Student: An arginine juts from a helix of our target, the plasmid stabilization system protein from Rhizobium, and despite its charge it has hydrophobic side chains of a 68-residue minibinder resting against it.

The target sequence is: MRYTVRLSVAARDDVDALLNYLVPRAGEVAAQNYIDRLQTFLEGFQNFPKRGTVRGEIRDGLRIVGFERSLSIAFTVEGETVYILRIMSGGQELRLDEE

The starting binder is: NKKRLTFKEAKKIAKILKKLKEKGASKSEAKKIGLAIIAAKGLDSEAARRRAERLLEKILFFLFGTKQ

Structure prediction before any mutation:
């Protein structure tokens, strides 16, 4: 294992909001399966951190990668840590607050 | 005849563990508390308990990441 993966408070809140949105619309099983795939995708950063598009014009070191054409994941790579900053559904404006 | 935790129960566990993290608990400490909560749920089989424990690991991942 090469990199540690961590989620900011905002990213964790994004996952909570996603679950609250999905469960009533898709049911508990489908929502949990979707979150399982998201977790697997995020764990992949341990070995392949240099994903997505560099967006240094927004914030130094920022990268954005898509997940299943449904989410945009904003993250940075700082030392041996991949820091997931936001997990946003399509159409959301990127907002980068302190952690 | 409880075969799995519900979404509401999972959310409550996640909220409890989030508060513990905010107060400085490590991933290991949070896991011990999560396991105790699961044990109290009266799940009806070893398979049901293992499913709940896998859900706990998911909660721990989103709260703590891959850090020990």
């Amino acid at each position: 294992m090469r990199y540690t993966v961590r989620l900011s408070v905002a990213a964790r809140d994004d996952v909570d909001a996603l679950l609250n949105y999905l469960v009533p619309r898709a049911g508990e099983v489908a929502a949990q399966n979707y979150i399982d795939r998201l977790q697997t995708f995020l764990e992949g950063f341990q070995n392949f951190p240099k994903r997505g598009t560099v967006r240094g014009e927004i914030r130094d070191g920022l990268r954005i990668v898509g997940f299943e054409r449904s989410l945009s994941i904003a993250f940075t790579v700082e030392g041996e840590t991949v820091y997931i900053l936001r997990i946003m559904s399509g159409g959301q404006e990127l907002r980068l607050d302190e952690e | 005849n409880k075969k799995r935790l519900t979404f509401k129960e999972a959310k409550k566990i996640a909220k409890i563990l989030k508060k513990l993290k905010e107060k400085g608990a490590s991933k290991s400490e949070a896991k011990k508390i999560g396991l105790a909560i699961i044990a109290a749920k009266g799940l009806d089989s070893e398979a049901a308990r293992r499913r709940a424990e896998r859900l706990l690991e998911k909660i721990l991942f989103f709260l703590f990441g891959t850090k020990q």

How do the two fit together?

Tutor: That arginine is the target's Arg12. The binder lays its first and third helices across the target's helices, and its tail runs beside a target strand. Every structure and every change in binding we discuss comes from computation, with nothing measured.

Student: The first step changes the binder's lysine 58 to serine and threonine 66 to arginine. What happens?

Tutor: Predicted affinity is far lower. Lys58, on the third helix, has a salt bridge to the target's Asp36 and a hydrogen bond to Gln32, while Thr66 ties the tail to the backbone of the target's Val5. The variant cannot be placed reliably, and either mutation could be responsible. The start remains the working design.

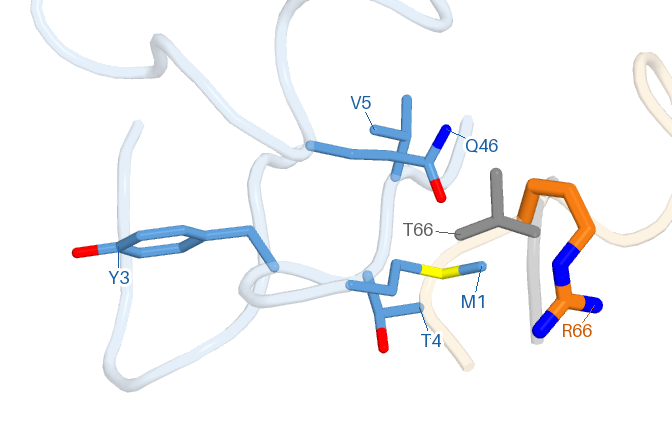
Threonine 66 to arginine is overlaid on the earlier pose near the target's Val5 and Gln46, with the old side chain gray, the new one orange and target residues blue. The close-ups each come from a single predicted structure, whose polar contacts are dashed; the text counts only contacts that most of the models share.

Student: What about phenylalanine 62 to histidine?

Tutor: It gives much lower predicted affinity. Phe62 reaches from the third helix into a largely hydrophobic patch that includes the target's Leu7, Val15, Ile35 and Leu38. Histidine keeps a ring, but its polar nitrogens are probably costly to bury there, and no dependable arrangement emerges.

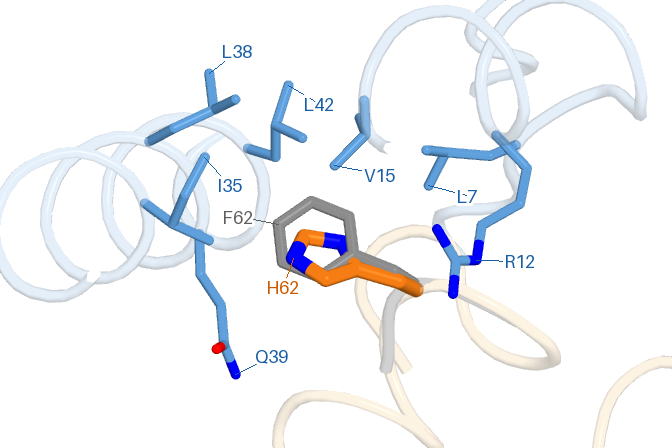
Phenylalanine 62 to histidine is overlaid on the earlier pose among the target's Leu7, Val15, Ile35 and Leu38.

Student: And leucine 55 to valine with phenylalanine 61 to proline?

Tutor: Predicted affinity is far lower, and the binder's position becomes uncertain. Leu55 only grazes the target's Gln32, whereas Phe61 lies against its Gln39, Leu42 and Glu43. Proline removes that ring and tends to disrupt helices, so it is the likelier culprit, although the pair does not isolate it.

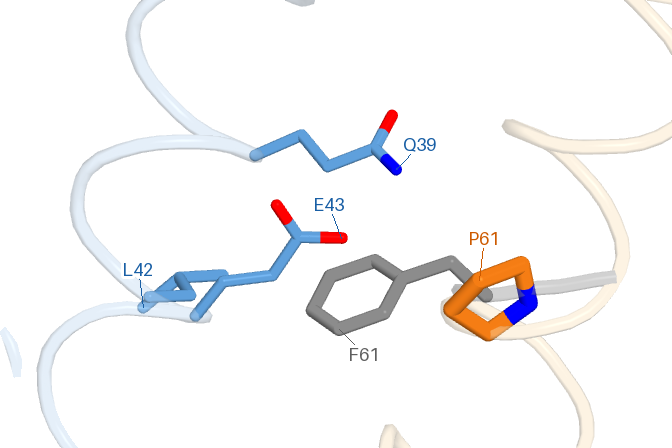
Phenylalanine 61 to proline is superimposed on the earlier pose beside the target's Gln39, Leu42 and Glu43.

Student: How does phenylalanine 62 to threonine fare?

Tutor: Much lower in predicted affinity, with no trustworthy placement. Threonine is small, partly polar and not especially at home in a helix. Taken with histidine, it suggests that the patch around the target's Val15 and Ile35 prefers a fully nonpolar partner.

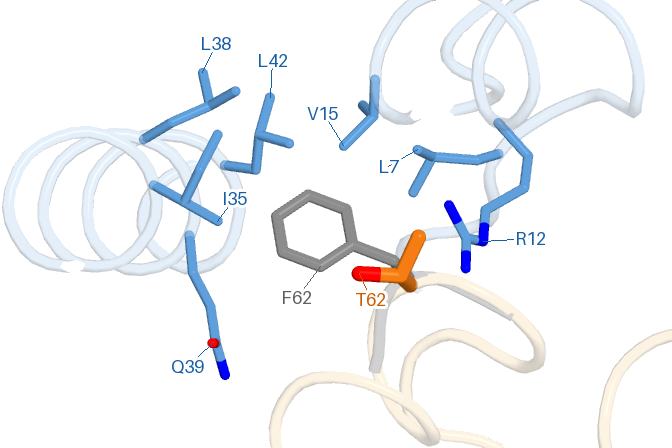
Phenylalanine 62 to threonine is overlaid on the earlier pose near the target's Leu7, Val15 and Ile35.

Student: What does phenylalanine 7 to lysine do?

Tutor: It leaves predicted affinity far lower. Phe7, on the binder's first helix, covers the target's Leu19 and Val23 and touches Glu28. One might expect lysine to pair with that glutamate, but the model finds no convincing fit. A charge probably suits the hydrophobic surface poorly.

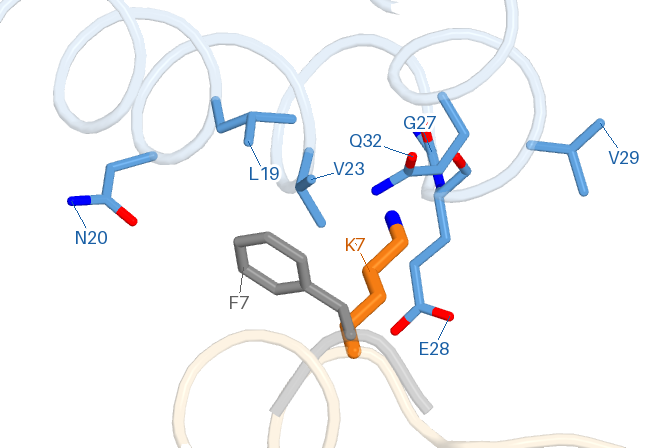
Phenylalanine 7 to lysine is superimposed on the earlier pose by the target's Leu19, Val23 and Glu28.

Student: And phenylalanine 7 to methionine?

Tutor: Predicted affinity is lower, though the drop is smaller than with lysine. Methionine is nonpolar, but its flexible chain may cover the target's Leu19 and Val23 less steadily than a ring. That is tentative, because the variant's placement is unresolved. The starting sequence is still the working design.

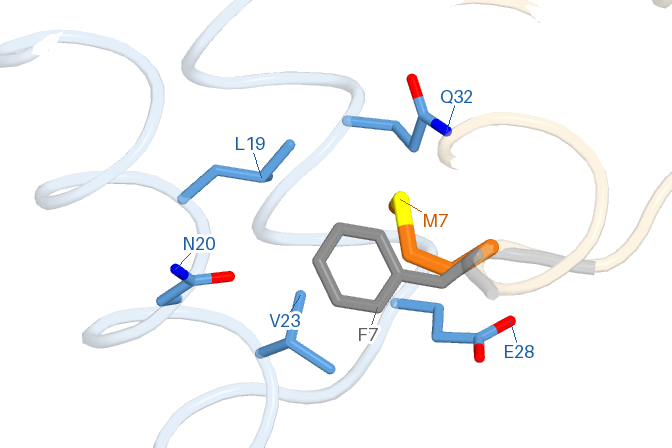
Phenylalanine 7 to methionine is shown with the target's Leu19, Val23 and Glu28.

Student: Next come lysine 18 to glutamate and lysine 58 to arginine.

Tutor: Together they give higher predicted affinity, and both enter the working design. On the first helix, position 18 gives up a salt bridge to the target's Asp13 and now just brushes Arg12. Arg58 loses the bridge to the target's Asp36, but hydrogen bonds to the backbone of Gln32 and lies along Ile35 and Gln39. We cannot divide the credit, but notice that a design can lose salt bridges and still improve.

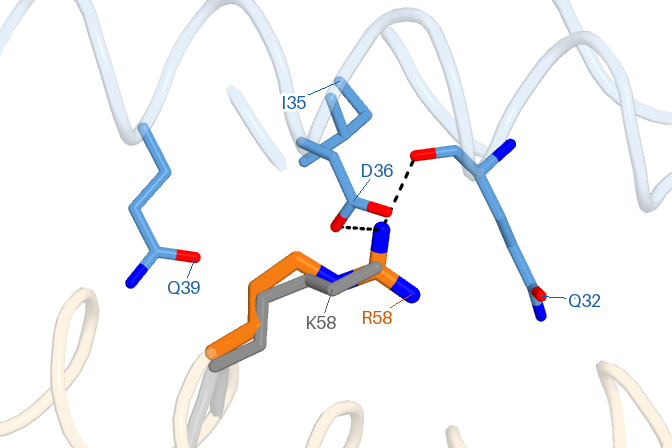
Lysine 58 to arginine is shown with the target's Gln32, Ile35, Asp36 and Gln39.

Student: On that background, what about phenylalanine 7 to valine?

Tutor: Predicted affinity is about the same. Valine still meets the target's Leu19, Val23 and Glu28, keeps the backbone hydrogen bond to Glu28, and also touches Gln32. A compact hydrophobic group apparently can stand in for the ring. Contacts gained elsewhere, including a bridge from Glu18 to the target's Arg12, bring no clear benefit, so Phe7 stays.

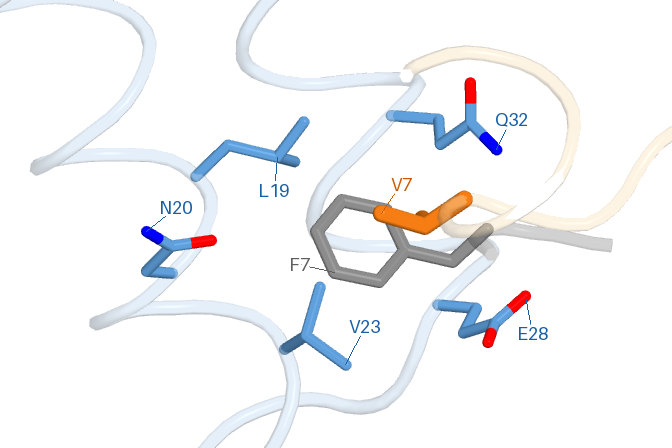
Phenylalanine 7 to valine appears beside the target's Leu19, Val23, Glu28 and Gln32.

Student: What follows from arginine 58 to histidine?

Tutor: Higher predicted affinity, so His58 is carried forward. It sits against the target's Ile35 and Asp36 and hydrogen bonds to Gln39. Elsewhere, Glu18 bridges to the target's Arg12 and Arg51 gains a backbone hydrogen bond with the target's Gln32, although Phe62 loses touch with Gln39. A shorter polar side chain may let the helices settle together more comfortably.

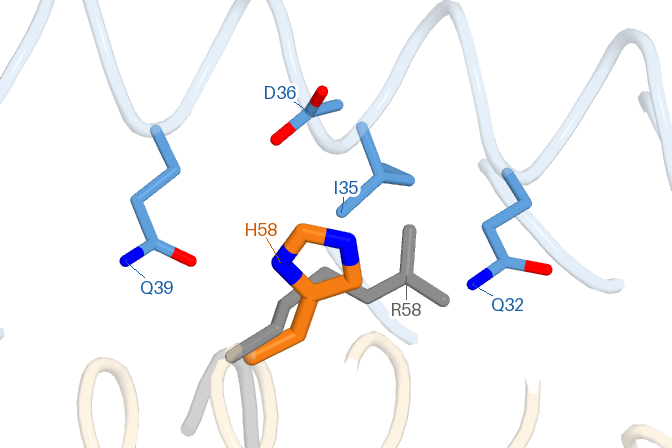
Arginine 58 to histidine appears among the target's Gln32, Ile35, Asp36 and Gln39.

Student: How about threonine 66 to glutamate?

Tutor: Predicted affinity ends up far lower, with no clear binding arrangement. Thr66 pairs backbone to backbone with the target's Val5, much as neighboring strands do, and nestles against Val5 and Gln46. Threonine favors that extended shape. Glutamate may support it less well, and it brings a negative charge near the target's Glu43.

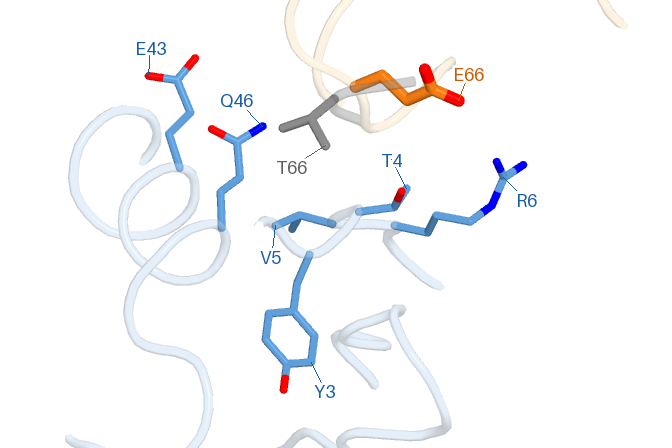
Threonine 66 to glutamate is shown near the target's Val5, Glu43 and Gln46.

Student: The next step pairs phenylalanine 61 to lysine with lysine 67 to arginine.

Tutor: That pair has much lower predicted affinity and cannot be positioned with confidence. In the working design, Phe61 contacts the target's Leu7, Gln39, Leu42 and Glu43, and lysine probably covers those leucines poorly. In the tail, position 67 remains positive, a charge that already sits close to the target's Arg6. Losing the ring is the bigger chemical change, but its effect is not separated here.

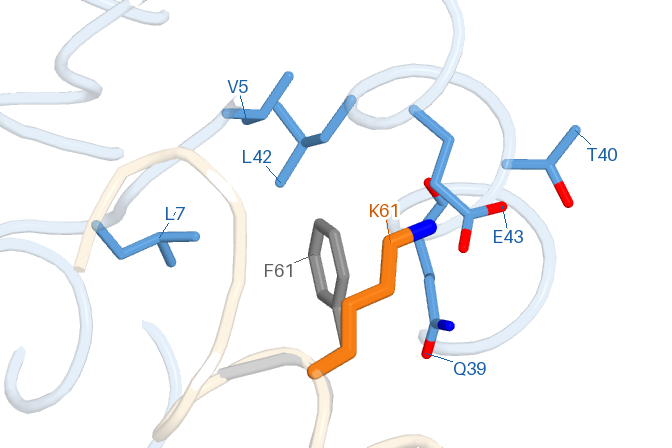
Phenylalanine 61 to lysine is overlaid on the earlier pose by the target's Leu7, Gln39, Leu42 and Glu43.

Student: And glutamate 18 to aspartate with phenylalanine 61 to valine?

Tutor: Predicted affinity is lower. Asp18 has no lasting contact where Glu18 reaches the target's Arg12, and Val61 lands on the target's Met88 and Gly90, away from the patch Phe61 occupies. The whole binder is modelled in a different pose, so shortening these side chains may leave too little to specify the original one.

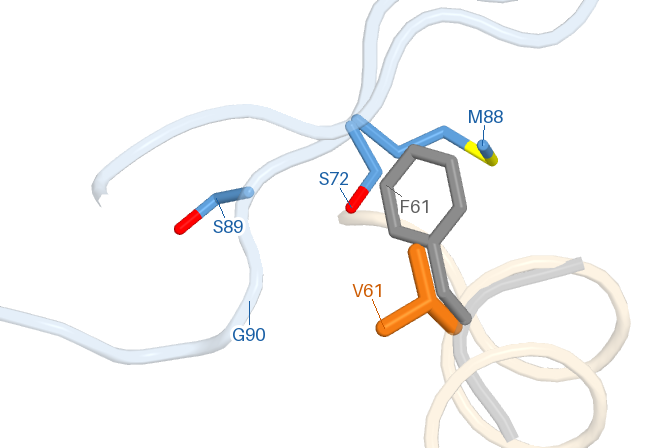
Phenylalanine 61 to valine is shown near the target's Met88 and Gly90, with the old binder laid onto the new pose.

Student: What about arginine 4 to lysine and leucine 63 to proline?

Tutor: Far lower predicted affinity, and no settled placement. Arg4, in the binder's opening loop, forms a salt bridge with the target's Glu28, and Leu63 leans on the target's Arg12. Lysine preserves the charge, while proline could distort the third helix just before the tail. I suspect the proline, though neither mutation appears alone.

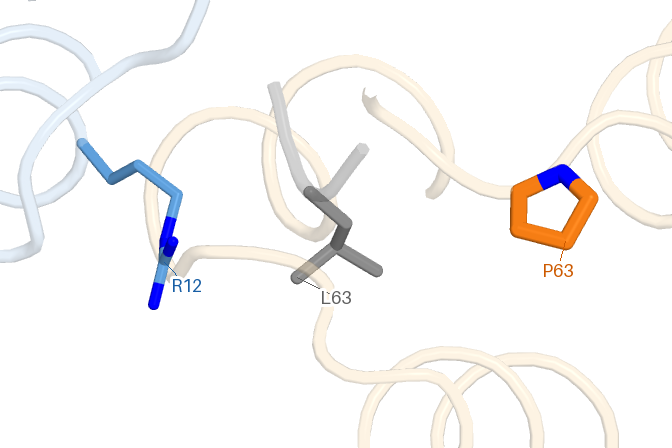
Leucine 63 to proline is superimposed on the earlier pose next to the target's Arg12.

Student: Then phenylalanine 7 to leucine with phenylalanine 61 to arginine?

Tutor: Here too predicted affinity is much lower, and the complex is poorly defined. Leucine keeps a nonpolar group for the target's Leu19 and Val23, whereas arginine offers a charge to its Leu7 and Leu42. Every variant lacking Phe61 fares worse, which suggests the ring matters, but each carries a second mutation.

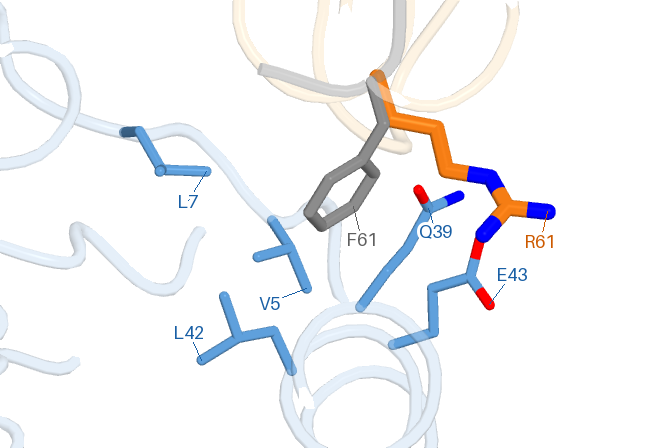
Phenylalanine 61 to arginine is overlaid on the earlier pose near the target's Leu7, Leu42 and Glu43.

Student: What does lysine 67 to aspartate do?

Tutor: Predicted affinity is higher, and Asp67 joins the working design. Lys67 holds a positive charge close to the target's Arg6, and aspartate forms a salt bridge with that same arginine. With only this mutation made, turning repulsion into attraction is the natural explanation.

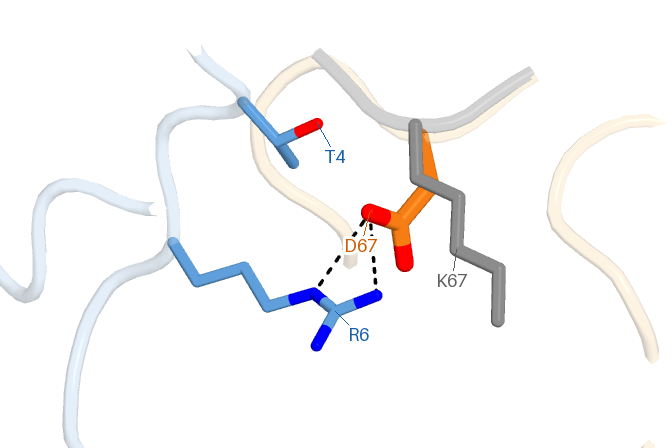
Lysine 67 to aspartate is shown beside the target's Thr4 and Arg6.

Student: And histidine 58 to asparagine with phenylalanine 62 to leucine?

Tutor: The pair brings higher predicted affinity, and both mutations are kept. Asn58 preserves the hydrogen bonds that histidine now makes to the target's Asp36 and Gln39, along with the Ile35 contact. Leu62 touches only the target's Val15, where the ring also reaches Leu7 and Ile35, but unlike histidine or threonine it is wholly nonpolar. The binder's Arg54 gains a hydrogen bond to the target's Asn33. Smaller side chains may seat the helix better, though neither can claim the gain alone.

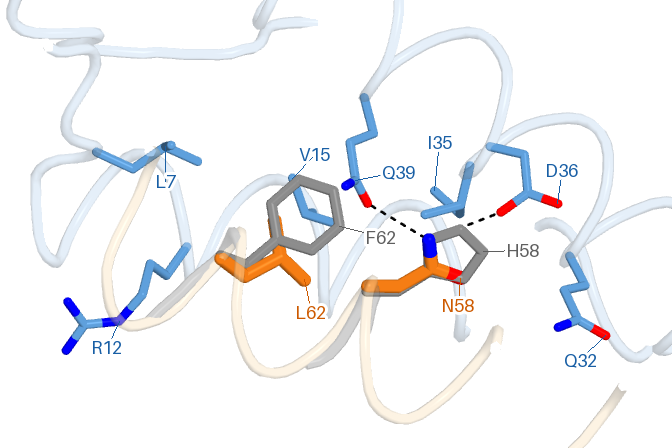
Histidine 58 to asparagine and phenylalanine 62 to leucine appear with the target's Val15, Ile35, Asp36 and Gln39.

Student: How does lysine 21 to leucine turn out?

Tutor: Predicted affinity is far lower. Lys21, on the first helix, is close to the target's Arg12, so removing its charge might seem helpful. Yet leucine finds no steady partner, and the salt bridges from the binder's Glu18 and Arg4 to the target's Arg12 and Glu28 both disappear. The local contacts do not explain why the effect is so large. Lys21 stays.

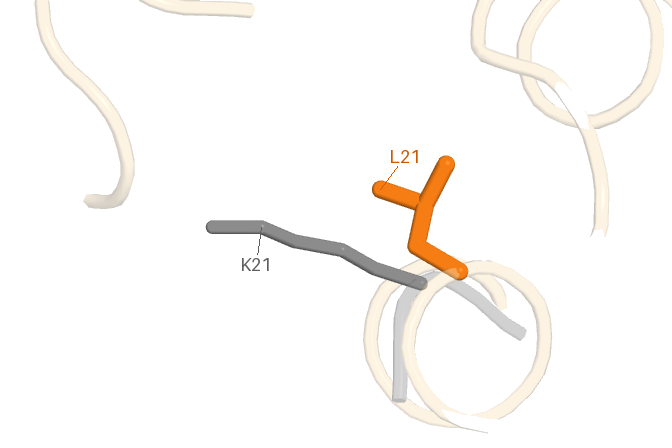
Lysine 21 to leucine is shown with the old binder laid onto the new pose and no target residue near enough to draw.

Student: What about arginine 4 to glutamate with asparagine 58 to glycine?

Tutor: This variant has lower predicted affinity. Reversing the charge at position 4 removes the bridge to the target's Glu28. Glycine gives up the hydrogen bonds to the target's Asp36 and Gln39 and the contact with Ile35, and may loosen the helix. The binder's Arg51 and Arg54 lose contacts too. Either mutation could contribute.

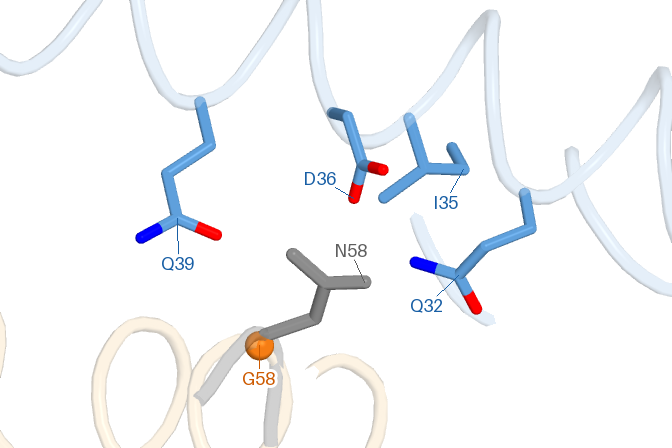
Asparagine 58 to glycine is shown facing the target's Ile35, Asp36 and Gln39.

Student: And asparagine 58 to serine with leucine 62 to phenylalanine?

Tutor: Predicted affinity comes out lower. Serine keeps the hydrogen bonds to the target's Asp36 and Gln39 but no longer reaches Ile35. Phe62 regains its broad contacts, yet Lys11 loses a salt bridge to the target's Asp16, and Arg51 and Arg54 let go of the target's Gln32. More contact at one position may come at the expense of the overall fit.

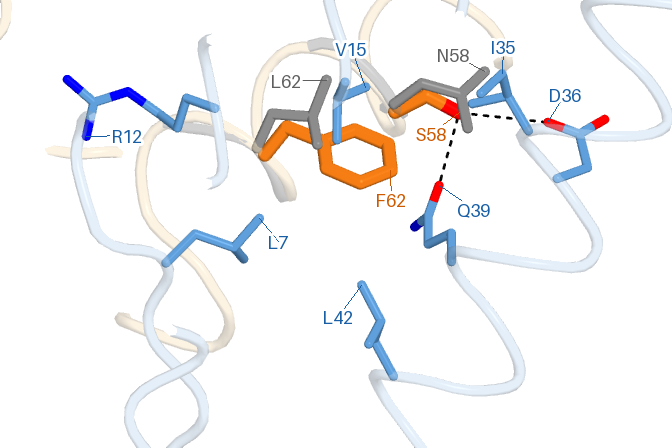
Asparagine 58 to serine and leucine 62 to phenylalanine appear among the target's Leu7, Val15, Ile35, Asp36 and Gln39.

Student: Which design ranks best overall?

Tutor: The working design with Glu18, Asn58, Leu62 and Asp67. Its predicted affinity is far higher than the start's, and its interface is modelled with confidence.

Its sequence is: NKKRLTFKEAKKIAKILEKLKEKGASKSEAKKIGLAIIAAKGLDSEAARRRAERLLENILFLLFGTDQ

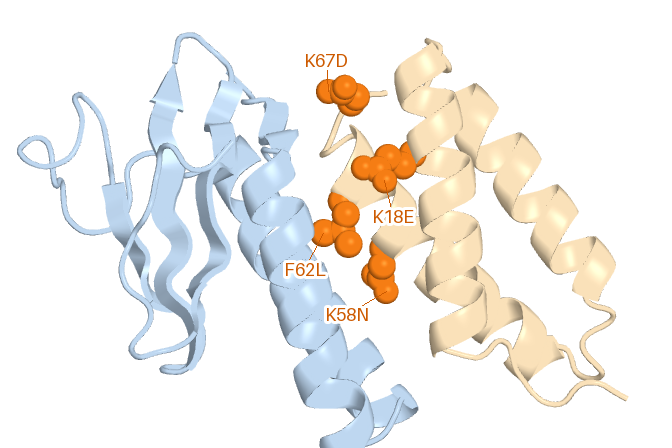
The whole final complex shows the target in pale blue and the binder in pale orange, with side chains that differ from the start as orange spheres.

Student: So what does this target want from a binder?

Tutor: The predictions favor nonpolar anchors. Binder position 7 takes phenylalanine or valine over the target's Leu19 and Val23, Phe61 covers the target's Leu7 and Leu42, and position 62 puts a hydrophobic group on the target's Val15. There, leucine does best when paired with Asn58, a compact polar residue that hydrogen bonds to the target's Asp36 and Gln39 while still touching Ile35. Thr66 holds the tail along the target's strand.

Around these, they favor complementary charges. The clearest case is Asp67 facing the target's Arg6, while the binder's Arg4, Lys11 and Glu18 pair with the target's Glu28, Asp16 and Arg12, respectively. They disfavor polar or charged replacements at the anchors, long charged side chains at position 66, and probably proline or glycine in the third helix. They also favor keeping Lys21 over leucine, so an apparent charge clash is worth judging against the whole interface before it is removed.